An antibody Fv against a MoaD/ThiS family protein

The site on this MoaD/ThiS family protein from a Candidatus Bathyarchaeota archaeon posed a problem of mixed chemistry. An exposed strand ran beside a helix, and acidic, basic and nonpolar side chains lay close together, so a binder had to cover greasy patches without stranding charges or backbone groups. All structures and binding changes here came from computation, and none was measured.

Target: MRVKIRLLGVLRDAGGLKEMIIDAPDGSTVGSIIKQMMADDDAIRKALWDESVNSPIPNALIMLDGVEVNNLQGTKTPTQPNQELVLLSVVHGG

Starting Fv: VH: QVQLQQSGAEVKKPGESLKISCKGSGYVSINFYIGWVRQMPGKGLEWMGIIRVRKSETRYSPSFQGQVTISADKSISTAYMQWSSLKASDTAMYYCARTLVIFDDDTDLKERYLIDIWGQGTMVTVSS VL: DIQMTQSPSTLSASVGDRVTITCRASQSVSDVLAWYQQKPGKAPKLLIYQATNLQSGVPSRFSGSESGTEFTLTISSLQPDDFATYYCQQYYSAPFTFGQGTKLEIK

In silico complex, binder last:
Amino acid sequence: MRVKIRLLGVLRDAGGLKEMIIDAPDGSTVGSIIKQMMADDDAIRKALWDESVNSPIPNALIMLDGVEVNNLQGTKTPTQPNQELVLLSVVHGG
Amino acid sequence: QVQLQQSGAEVKKPGESLKISCKGSGYVSINFYIGWVRQMPGKGLEWMGIIRVRKSETRYSPSFQGQVTISADKSISTAYMQWSSLKASDTAMYYCARTLVIFDDDTDLKERYLIDIWGQGTMVTVSS
Amino acid sequence: DIQMTQSPSTLSASVGDRVTITCRASQSVSDVLAWYQQKPGKAPKLLIYQATNLQSGVPSRFSGSESGTEFTLTISSLQPDDFATYYCQQYYSAPFTFGQGTKLEIK
């Protein structure tokens, strides 16, 4: 199964890629797909992952085919072939 | 569609070196992982190790640590397995395999490796 | 290391039979188990992942189930193409061990 990820804001700048494709088993969750992306890019992991809650949710708006995952099952939302995840970082000044 | 093409069969003598290859085609995803599996004649399957091709990061089964070297050339989507000094006991079929790395979203970042696409195999025969 | 024990080692059956192959893990592997089919001279093929999920393109006569550390592969009505060796593999914790295999032969 293939899922496309599109990065916006700070995440796009951190990774250097605005779009990427992840291969995963059918029915893989949003959280699993995001973790696969982070395993490939440490800069994205640092910008996205909140170690205290073990989740990307505090630091990013996540949409699956245009629907915010918080209106679904969160990071446990299952994905389907050829869906698109859009990740927009919450940018906070220092 | 992802396909894996392995290098041809090899006949070698004990003490010789060998490097076999596994080339991926049709691969457009960033998570390109190649695992290696040994099958000795008439025996079952043994997981040997894995490489994350894009970063050349390897992990070996303890049984194979120090026995072989797994490497990759990301510019040509190719993984390799190499022996510095072959033994007769290295006689086996060697499969490369596209591996999906799966993270459980409820646990730590623990990697789980599902093999879903296999190369055709490379037969390595080591005899005097 | 997690040991995977398959039974039986060899199974003789006829076309149309229902067959069951069992795989037992030495410790919990959750549902993180795959089944593979290997025909002579050919590479293995993924049949089932996550204990019960059928891989795309695999006939619906194949199914998987789990109970604790015991996993089963079932073929509901055996076809001539199904005579092969079957392997389970846990992919929960490294090293990702395979069962010893079950050879399914024509009776």
């Amino acid at each position: 199964m293939r899922v496309k990820i599109r990065l916006l804001g700070v995440l796009r700048d951190a990774g250097g890629l605005k779009e990427m494709i992840i291969d995963a088993p059918d029915g893989s969750t949003v959280g699993s797909i995001i973790k696969q992306m982070m395993a490939d890019d440490d800069a994205i992991r640092k910008a996205l992952w909140d170690e205290s809650v073990n989740s990307p949710i505090p630091n990013a708006l996540i949409m699956l085919d245009g629907v915010e995952v918080n209106n679904l099952q969160g990071t446990k939302t299952p994905t389907q072939p050829n869906q698109e995840l859009v990740l927009l970082s919450v940018v906070h000044g220092g | 569609q992802v396909q894996l093409q392995q290098s041809g069969a090899e006949v070698k003598k004990p003490g010789e070196s060998l490097k076999i290859s596994c080339k991926g085609s049709g691969y457009v995803s960033i998570n390109f992982y190649i695992g290696w599996v040994r099958q000795m004649p008439g025996k079952g399957l043994e997981w040997m190790g894995i490489i994350r091709v894009r970063k050349s990061e390897t992990r070996y089964s303890p049984s194979f640590q120090g026995q072989v070297t797994i490497s990759a050339d990301k510019s040509i989507s190719t993984a390799y397995m190499q022996w510095s000094s072959l033994k007769a006991s290295d006689t086996a079929m060697y499969y490369c395999a596209r591996t999906l790395v799966i993270f459980d979203d409820d646990t730590d970042l623990k990697e789980r490796y599902l093999i879903d696409i296999w190369g055709q195999g490379t037969m390595v025969t080591v005899s005097s | 290391d997690i040991q995977m024990t398959q039974s039986p080692s060899t199974l003789s059956a006829s076309v149309g039979d229902r067959v069951t192959i069992t795989c037992r893990a030495s410790q919990s592997v959750s549902d993180v188990l795959a089944w593979y089919q290997q025909k002579p001279g050919k590479a293995p093929k993924l049949l089932i992942y996550q204990a019960t999920n059928l891989q795309s393109g695999v006939p619906s006569r194949f199914s998987g189930s789990e109970s604790g550390t015991e996993f089963t592969l079932t073929i509901s009505s055996l076809q001539p193409d199904d005579f092969a060796t079957y392997y389970c593999q846990q992919y929960y914790s490294a090293p990702f061990t395979f069962g010893q295999g079950t050879k399914l032969e024509i009776k």

H: and L: mark the binder's heavy and light chains, target residues have no prefix, and numbering is sequential along each chain. Each step was made on the incumbent, the best design so far, and compared with it.

The first step was H:I30→M, in CDR-H1. The isoleucine packed against M20, I22 and D40 and paired its backbone with I21. After the replacement, the binder was predicted to bind more loosely. No reliable pose emerged; a branched side chain may have suited this strand pairing better than flexible methionine.

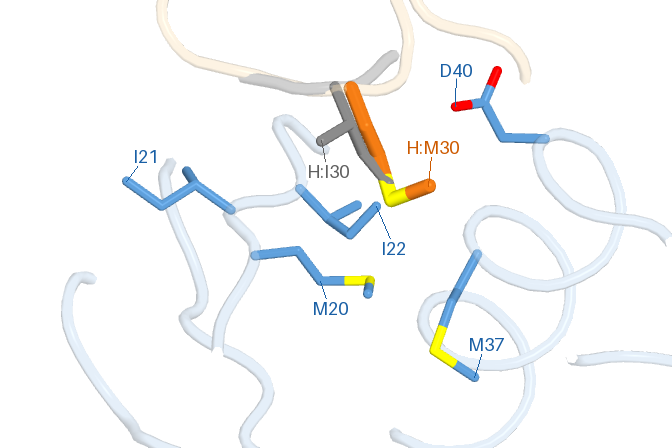
H:I30→M near M20, I21, I22 and D40, with the old side chain gray, the new one orange and target residues blue. Throughout, dashed lines are the polar contacts of just the one model drawn; the text goes by what most predictions agree on, which may be fewer bonds.

Next came H:S29→I/H:Y33→L. The serine lay against I21 and hydrogen-bonded to D23, while the tyrosine had no steady contact. The pair yielded a much weaker predicted grip. The pose was uncertain, and although isoleucine could not supply the hydroxyl bond, neither replacement could be singled out.

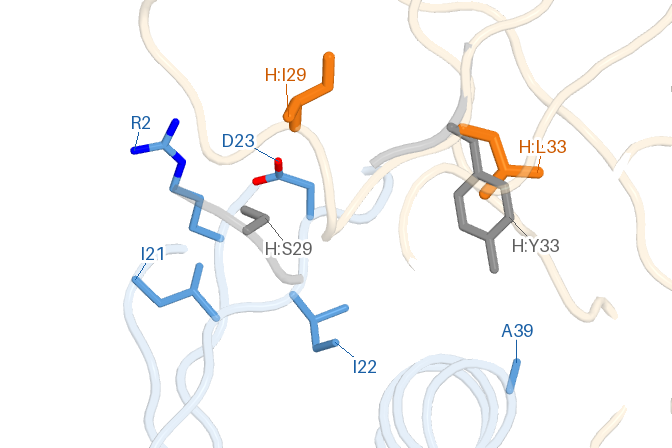
H:S29→I/H:Y33→L laid onto the earlier pose, with R2, I21, I22, D23 and A39.

Step 3 modeled H:F103→W/L:Y49→F. The CDR-H3 phenylalanine rested on helix residues K35, Q36 and A39, its backbone bonded to S32; the framework tyrosine touched P25 and bonded to the D26 backbone. Predicted binding appeared unaffected, and the incumbent stayed. Tryptophan kept the helix contacts and L:F49 kept only P25, suggesting room for a larger ring and little need for that hydroxyl.

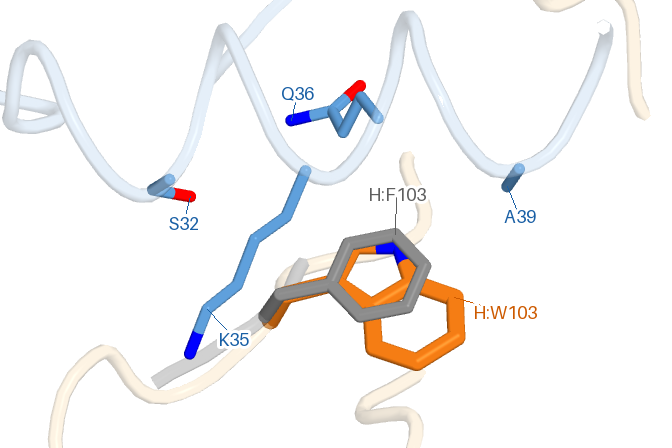
H:F103→W with S32, K35, Q36 and A39.

In H:R54→Y/H:T107→Q, the CDR-H2 arginine had formed a salt bridge with D40, and the threonine had grazed K35 and N54. Adding these replacements was expected to make binding far weaker. No dependable pose resulted, so the lost charge pair was only a possible cause.

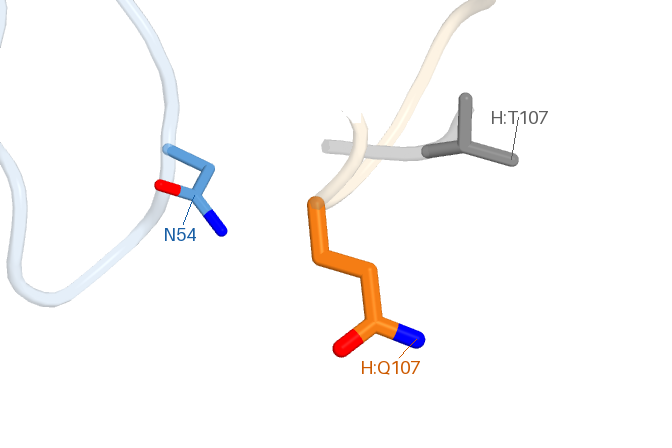
H:T107→Q beside N54.

Step 5 made one change, H:F103→L, at the ring lying on K35, Q36 and A39. The computed outcome was a decline. The variant could not be placed confidently, but leucine probably covered the helix less well than an aromatic ring.

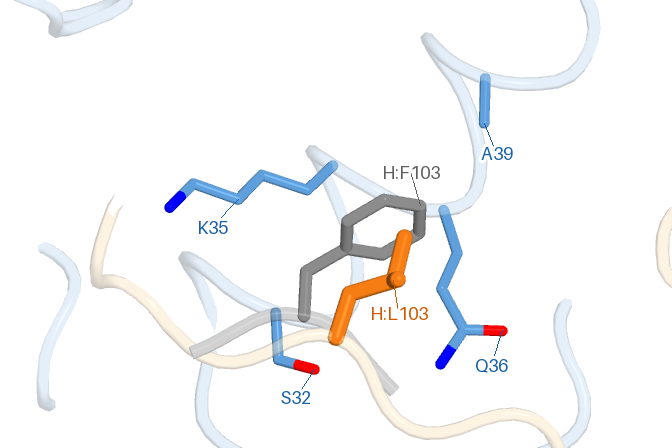
H:F103→L with S32, K35, Q36 and A39.

H:D106→N/H:L109→F altered a salt bridge to K76 and a leucine that touched only K35. Predicted affinity went up, and the variant became the incumbent. Asparagine still hydrogen-bonded to K76, while phenylalanine reached K35, M38, R45 and W49. Broader packing on these long or aromatic side chains was a plausible reason, though it was not tested alone.

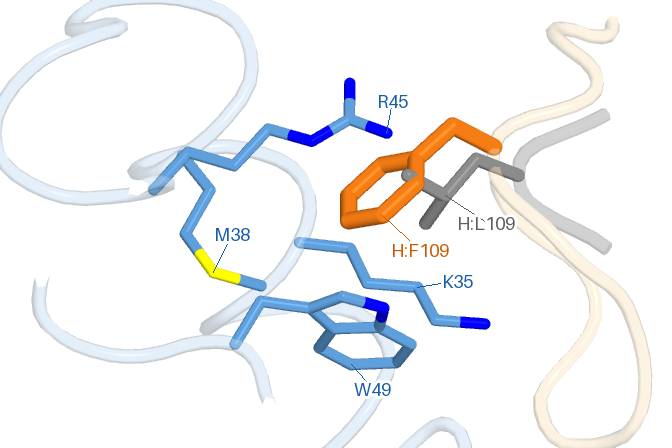
H:L109→F with K35, M38, R45 and W49.

Step 7 was H:V28→D/H:T107→P/L:V32→Y. H:V28 packed on I21, the H:T107 backbone now bonded to K35, and L:V32 had no steady contact. Afterward the binder was predicted to bind tighter, and all three were carried forward. Aspartate formed a salt bridge with R2, proline met N54, and the tyrosine stayed clear of the target. Charge pairing or a stiffer loop may have helped.

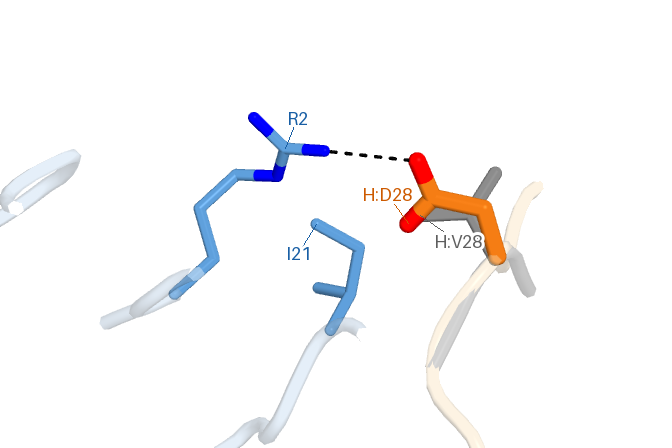
H:V28→D with R2 and I21.

H:S29→I/H:R52→W replaced the serine bonded to D23 and an arginine that leaned on A39 and bonded to its backbone. This yielded a far less firm predicted grip. No trustworthy pose was found; lost hydrogen bonds or crowding by tryptophan could have been responsible.

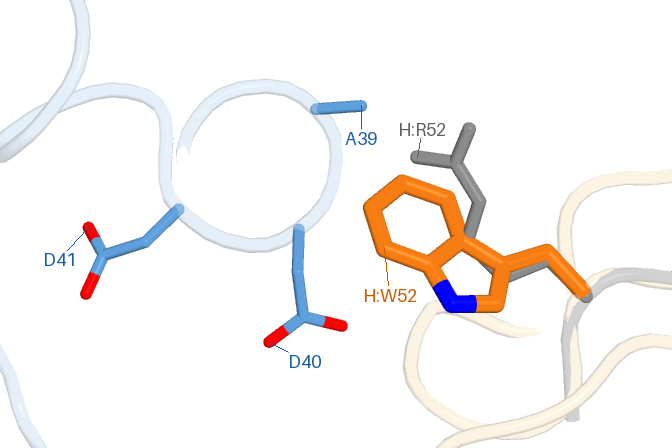
H:R52→W laid onto the earlier pose, with A39, D40 and D41.

Step 9 modeled H:L100→I/H:D104→N in CDR-H3. The leucine spanned D23, A24 and P25, and the aspartate's backbone bonded to K35. The pair appeared to impair predicted binding severely. Asparagine kept its bond, but isoleucine no longer reached D23, and H:D108 lost a backbone bond to K35. Altered branching or the missing charge may have shifted the loop.

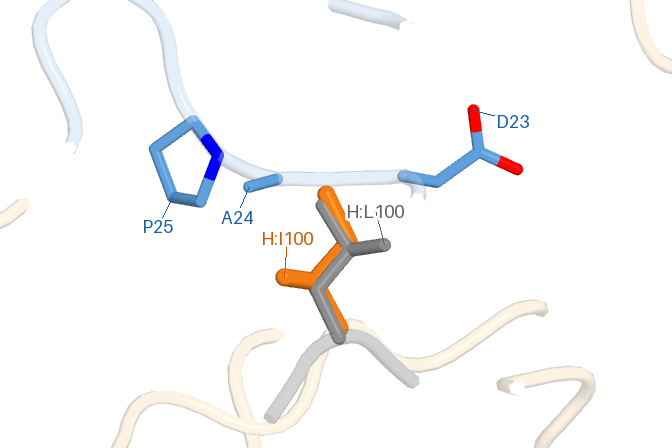
H:L100→I with D23, A24 and P25.

H:L100→I/H:D105→S/L:Y49→Q involved the same leucine, an aspartate brushing K35 and K76, and the tyrosine on P25. Adding them was expected to weaken binding greatly. The pose was unresolved. Recurrence cast suspicion on H:L100→I, but it was never isolated.

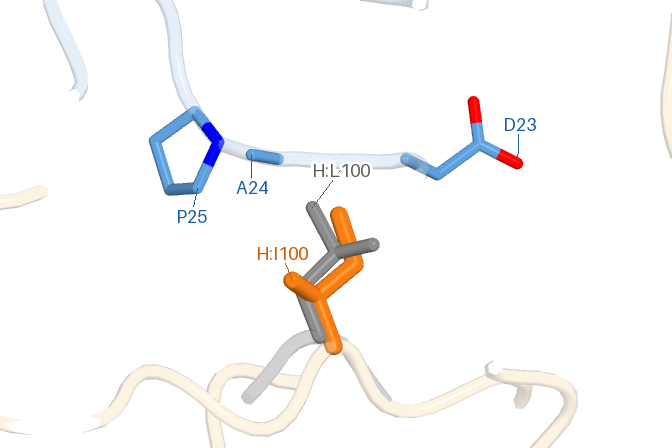
H:L100→I beside D23, A24 and P25.

The next change was H:R98→I/H:P107→E, where arginine formed a salt bridge with D23 and proline touched N54. The computed result was a decline. Isoleucine made no steady contact. H:E107 and H:D105 gained backbone bonds to K35 while H:N106 and H:D108 lost theirs, so the missing salt bridge or the rearranged loop might explain it.

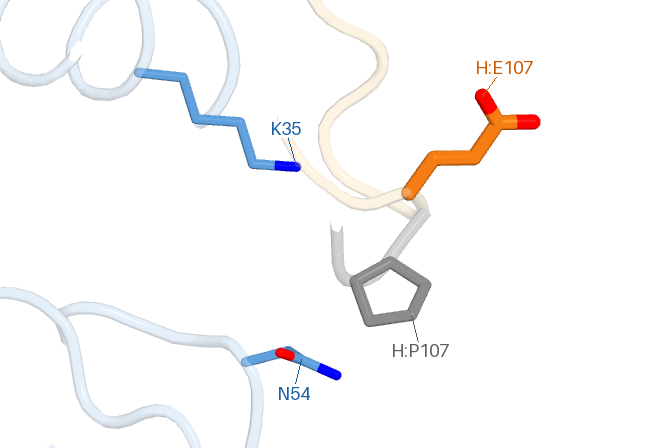
H:P107→E with K35 and N54.

Step 12, H:F32→L/H:I102→H, changed a residue without steady contact and one packed on P25. Predicted affinity rose, giving a new incumbent. Leucine stayed off the target and histidine kept P25. Elsewhere H:K55 bonded to the A39 backbone, the H:F103 backbone bonded to S32, and L:Y49 left P25. The local contacts did not explain the gain, which may have been indirect.

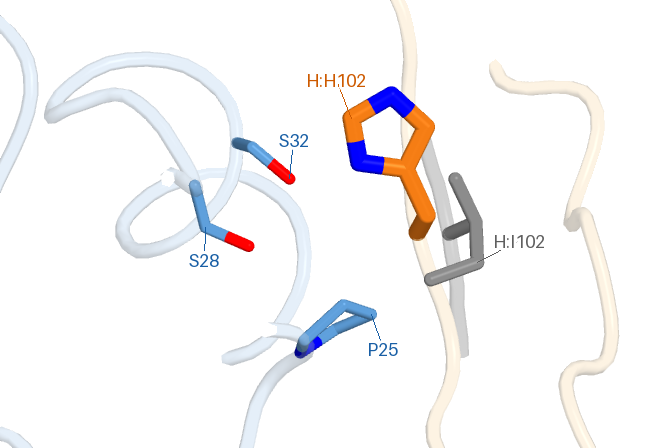
H:I102→H with P25, S28 and S32.

H:S29→P addressed the serine that lay along I21, I22 and D23 and hydrogen-bonded to D23. After it, the binder was predicted to bind much more loosely. Proline kept the packing but lost the bond. Like isoleucine, it has no hydroxyl, which suggested that this position needed a small polar partner for D23.

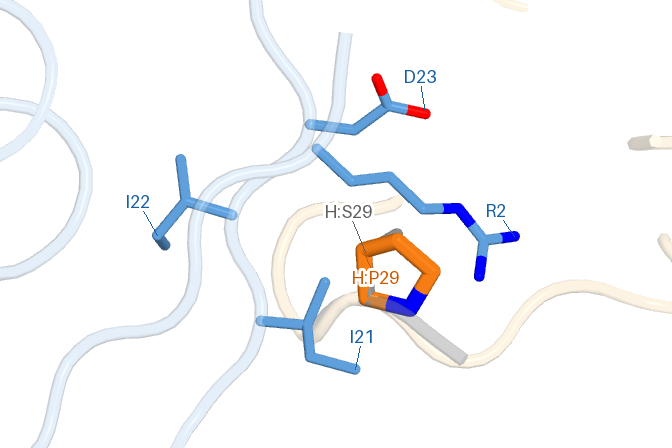
H:S29→P with R2, I21, I22 and D23.

Step 14 was H:N31→A/H:D104→L/L:Y49→L. The asparagine packed on I22 and D23 and bonded to Q36 and the D23 backbone; H:D104 held K35 through its backbone, and L:Y49 skimmed D26. The combination yielded a much weaker modeled grip. Alanine only grazed D40, while the leucines changed contacts little. H:S29 traded its bond to the D23 side chain for backbone partners, and H:D28 came near the like-charged D23, suggesting that CDR-H1 had slipped.

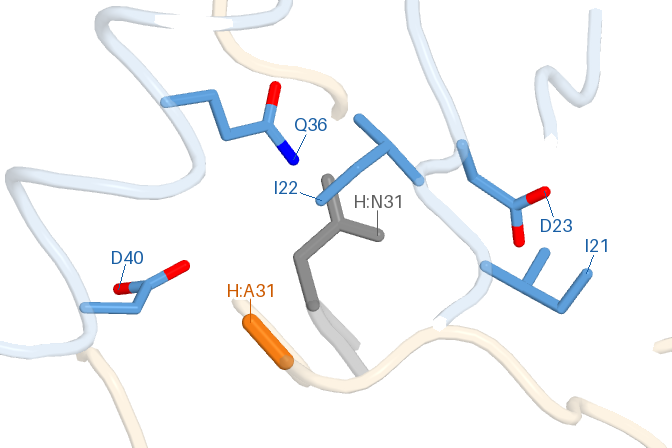
H:N31→A with I21, I22, D23, Q36 and D40.

Step 15 modeled H:R52→K. By then the arginine packed on A39 and D40, bonded to the A39 backbone and formed a salt bridge with D40. The replacement appeared to enhance predicted binding and was kept. Lysine hardly touched A39, but H:Y33 now hydrogen-bonded to Q36 and D40. H:R54 lost its salt bridge, and H:N31 and H:V101 their bonds to Q36. The slimmer side chain may have made room for the tyrosine.

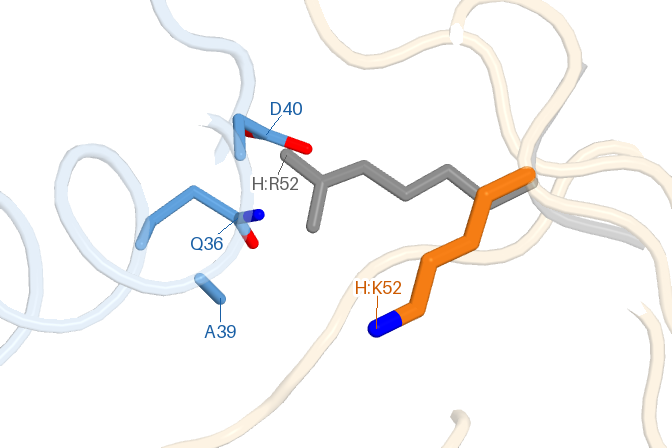
H:R52→K with Q36, A39 and D40.

H:F103→A concerned the ring now resting on S32, K35 and Q36. Adding it was expected to make binding far weaker. Alanine still met S32 and K35 but not Q36, and the bonds from H:Y33 to Q36 and H:D108 to K35 disappeared. Together with the tryptophan and leucine variants, this pointed to a need for broad aromatic cover.

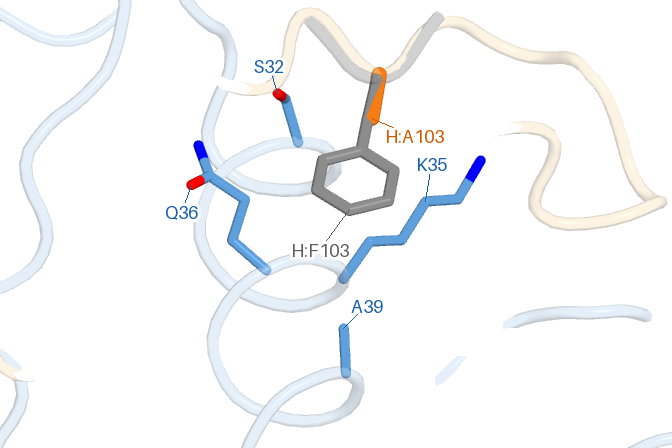
H:F103→A with S32, K35, Q36 and A39.

Another change, H:N31→S, replaced the asparagine that bonded to the D23 backbone and packed on D23 and Q36. The computed outcome was a steep decline. Serine bonded to D40 instead, H:S29 lost its bond to D23, and H:Y33 lost Q36. Like alanine, serine was probably too short to bridge strand and helix.

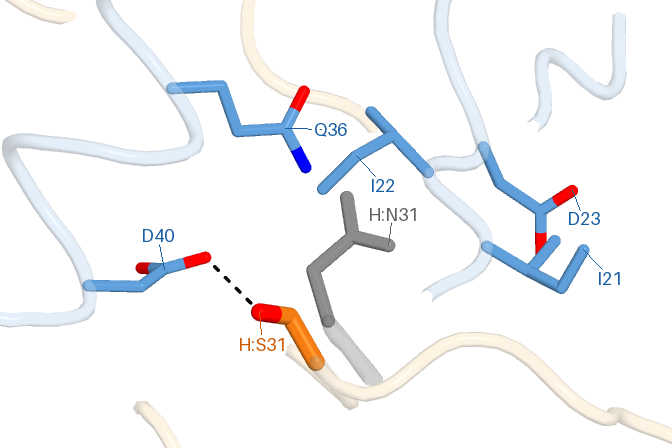
H:N31→S with I21, I22, D23, Q36 and D40.

In H:R54→F/L:Y49→T, the arginine had bonded to the D40 backbone and the tyrosine had barely reached D26. Predicted affinity was about level, so the incumbent stood. Neither new residue made steady contact, while H:L114 gained P25. Both positions seemed dispensable by now, unlike at step 4, when H:R54 still had its salt bridge and H:T107 also changed.

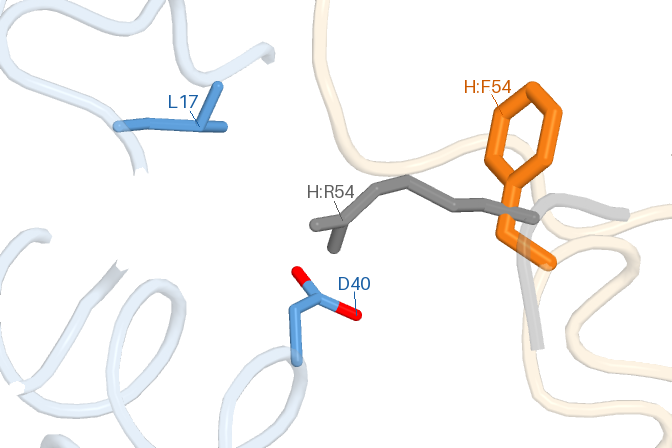
H:R54→F with L17 and D40.

The best design overall came from step 15 and carried H:V28→D/H:F32→L/H:R52→K/H:I102→H/H:D106→N/H:T107→P/H:L109→F/L:V32→Y. It was predicted to bind far better than the start, through a confidently modeled interface made by the heavy chain.

Final Fv: VH: QVQLQQSGAEVKKPGESLKISCKGSGYDSINLYIGWVRQMPGKGLEWMGIIKVRKSETRYSPSFQGQVTISADKSISTAYMQWSSLKASDTAMYYCARTLVHFDDNPDFKERYLIDIWGQGTMVTVSS VL: DIQMTQSPSTLSASVGDRVTITCRASQSVSDYLAWYQQKPGKAPKLLIYQATNLQSGVPSRFSGSESGTEFTLTISSLQPDDFATYYCQQYYSAPFTFGQGTKLEIK

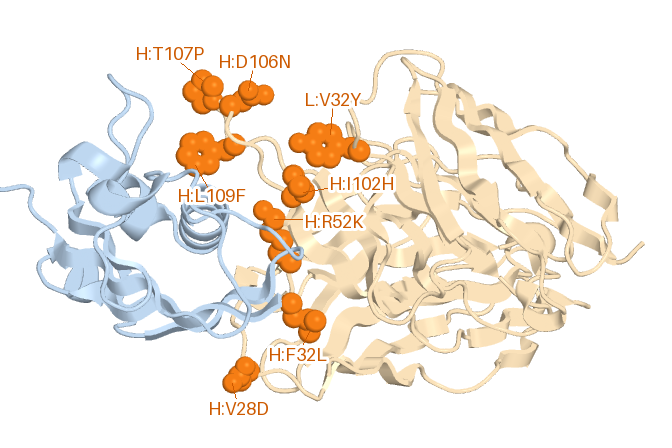
The final complex, with the target pale blue, the binder pale orange and side chains that differ from the start as orange spheres.

The predictions favored a closely fitted CDR-H1 along the target strand: small, polar H:S29 for D23, branched H:I30 against M20 and I22, and the amide of H:N31 between D23 and Q36. On the helix they favored an aromatic ring at H:103, and lysine over arginine at H:52, with H:Y33 reaching Q36 and D40. Support from combined replacements was less direct for an acid at H:28 facing R2, H:R98 facing D23, H:L100 beside P25, and H:F109 against M38, R45 and W49.

They argued against proline or isoleucine at H:29, methionine at H:30, shorter residues at H:31, small or aliphatic ones at H:103, and probably any disturbance of the CDR-H3 backbone bonds to K35. H:54 and L:49 looked the most forgiving positions in the final design.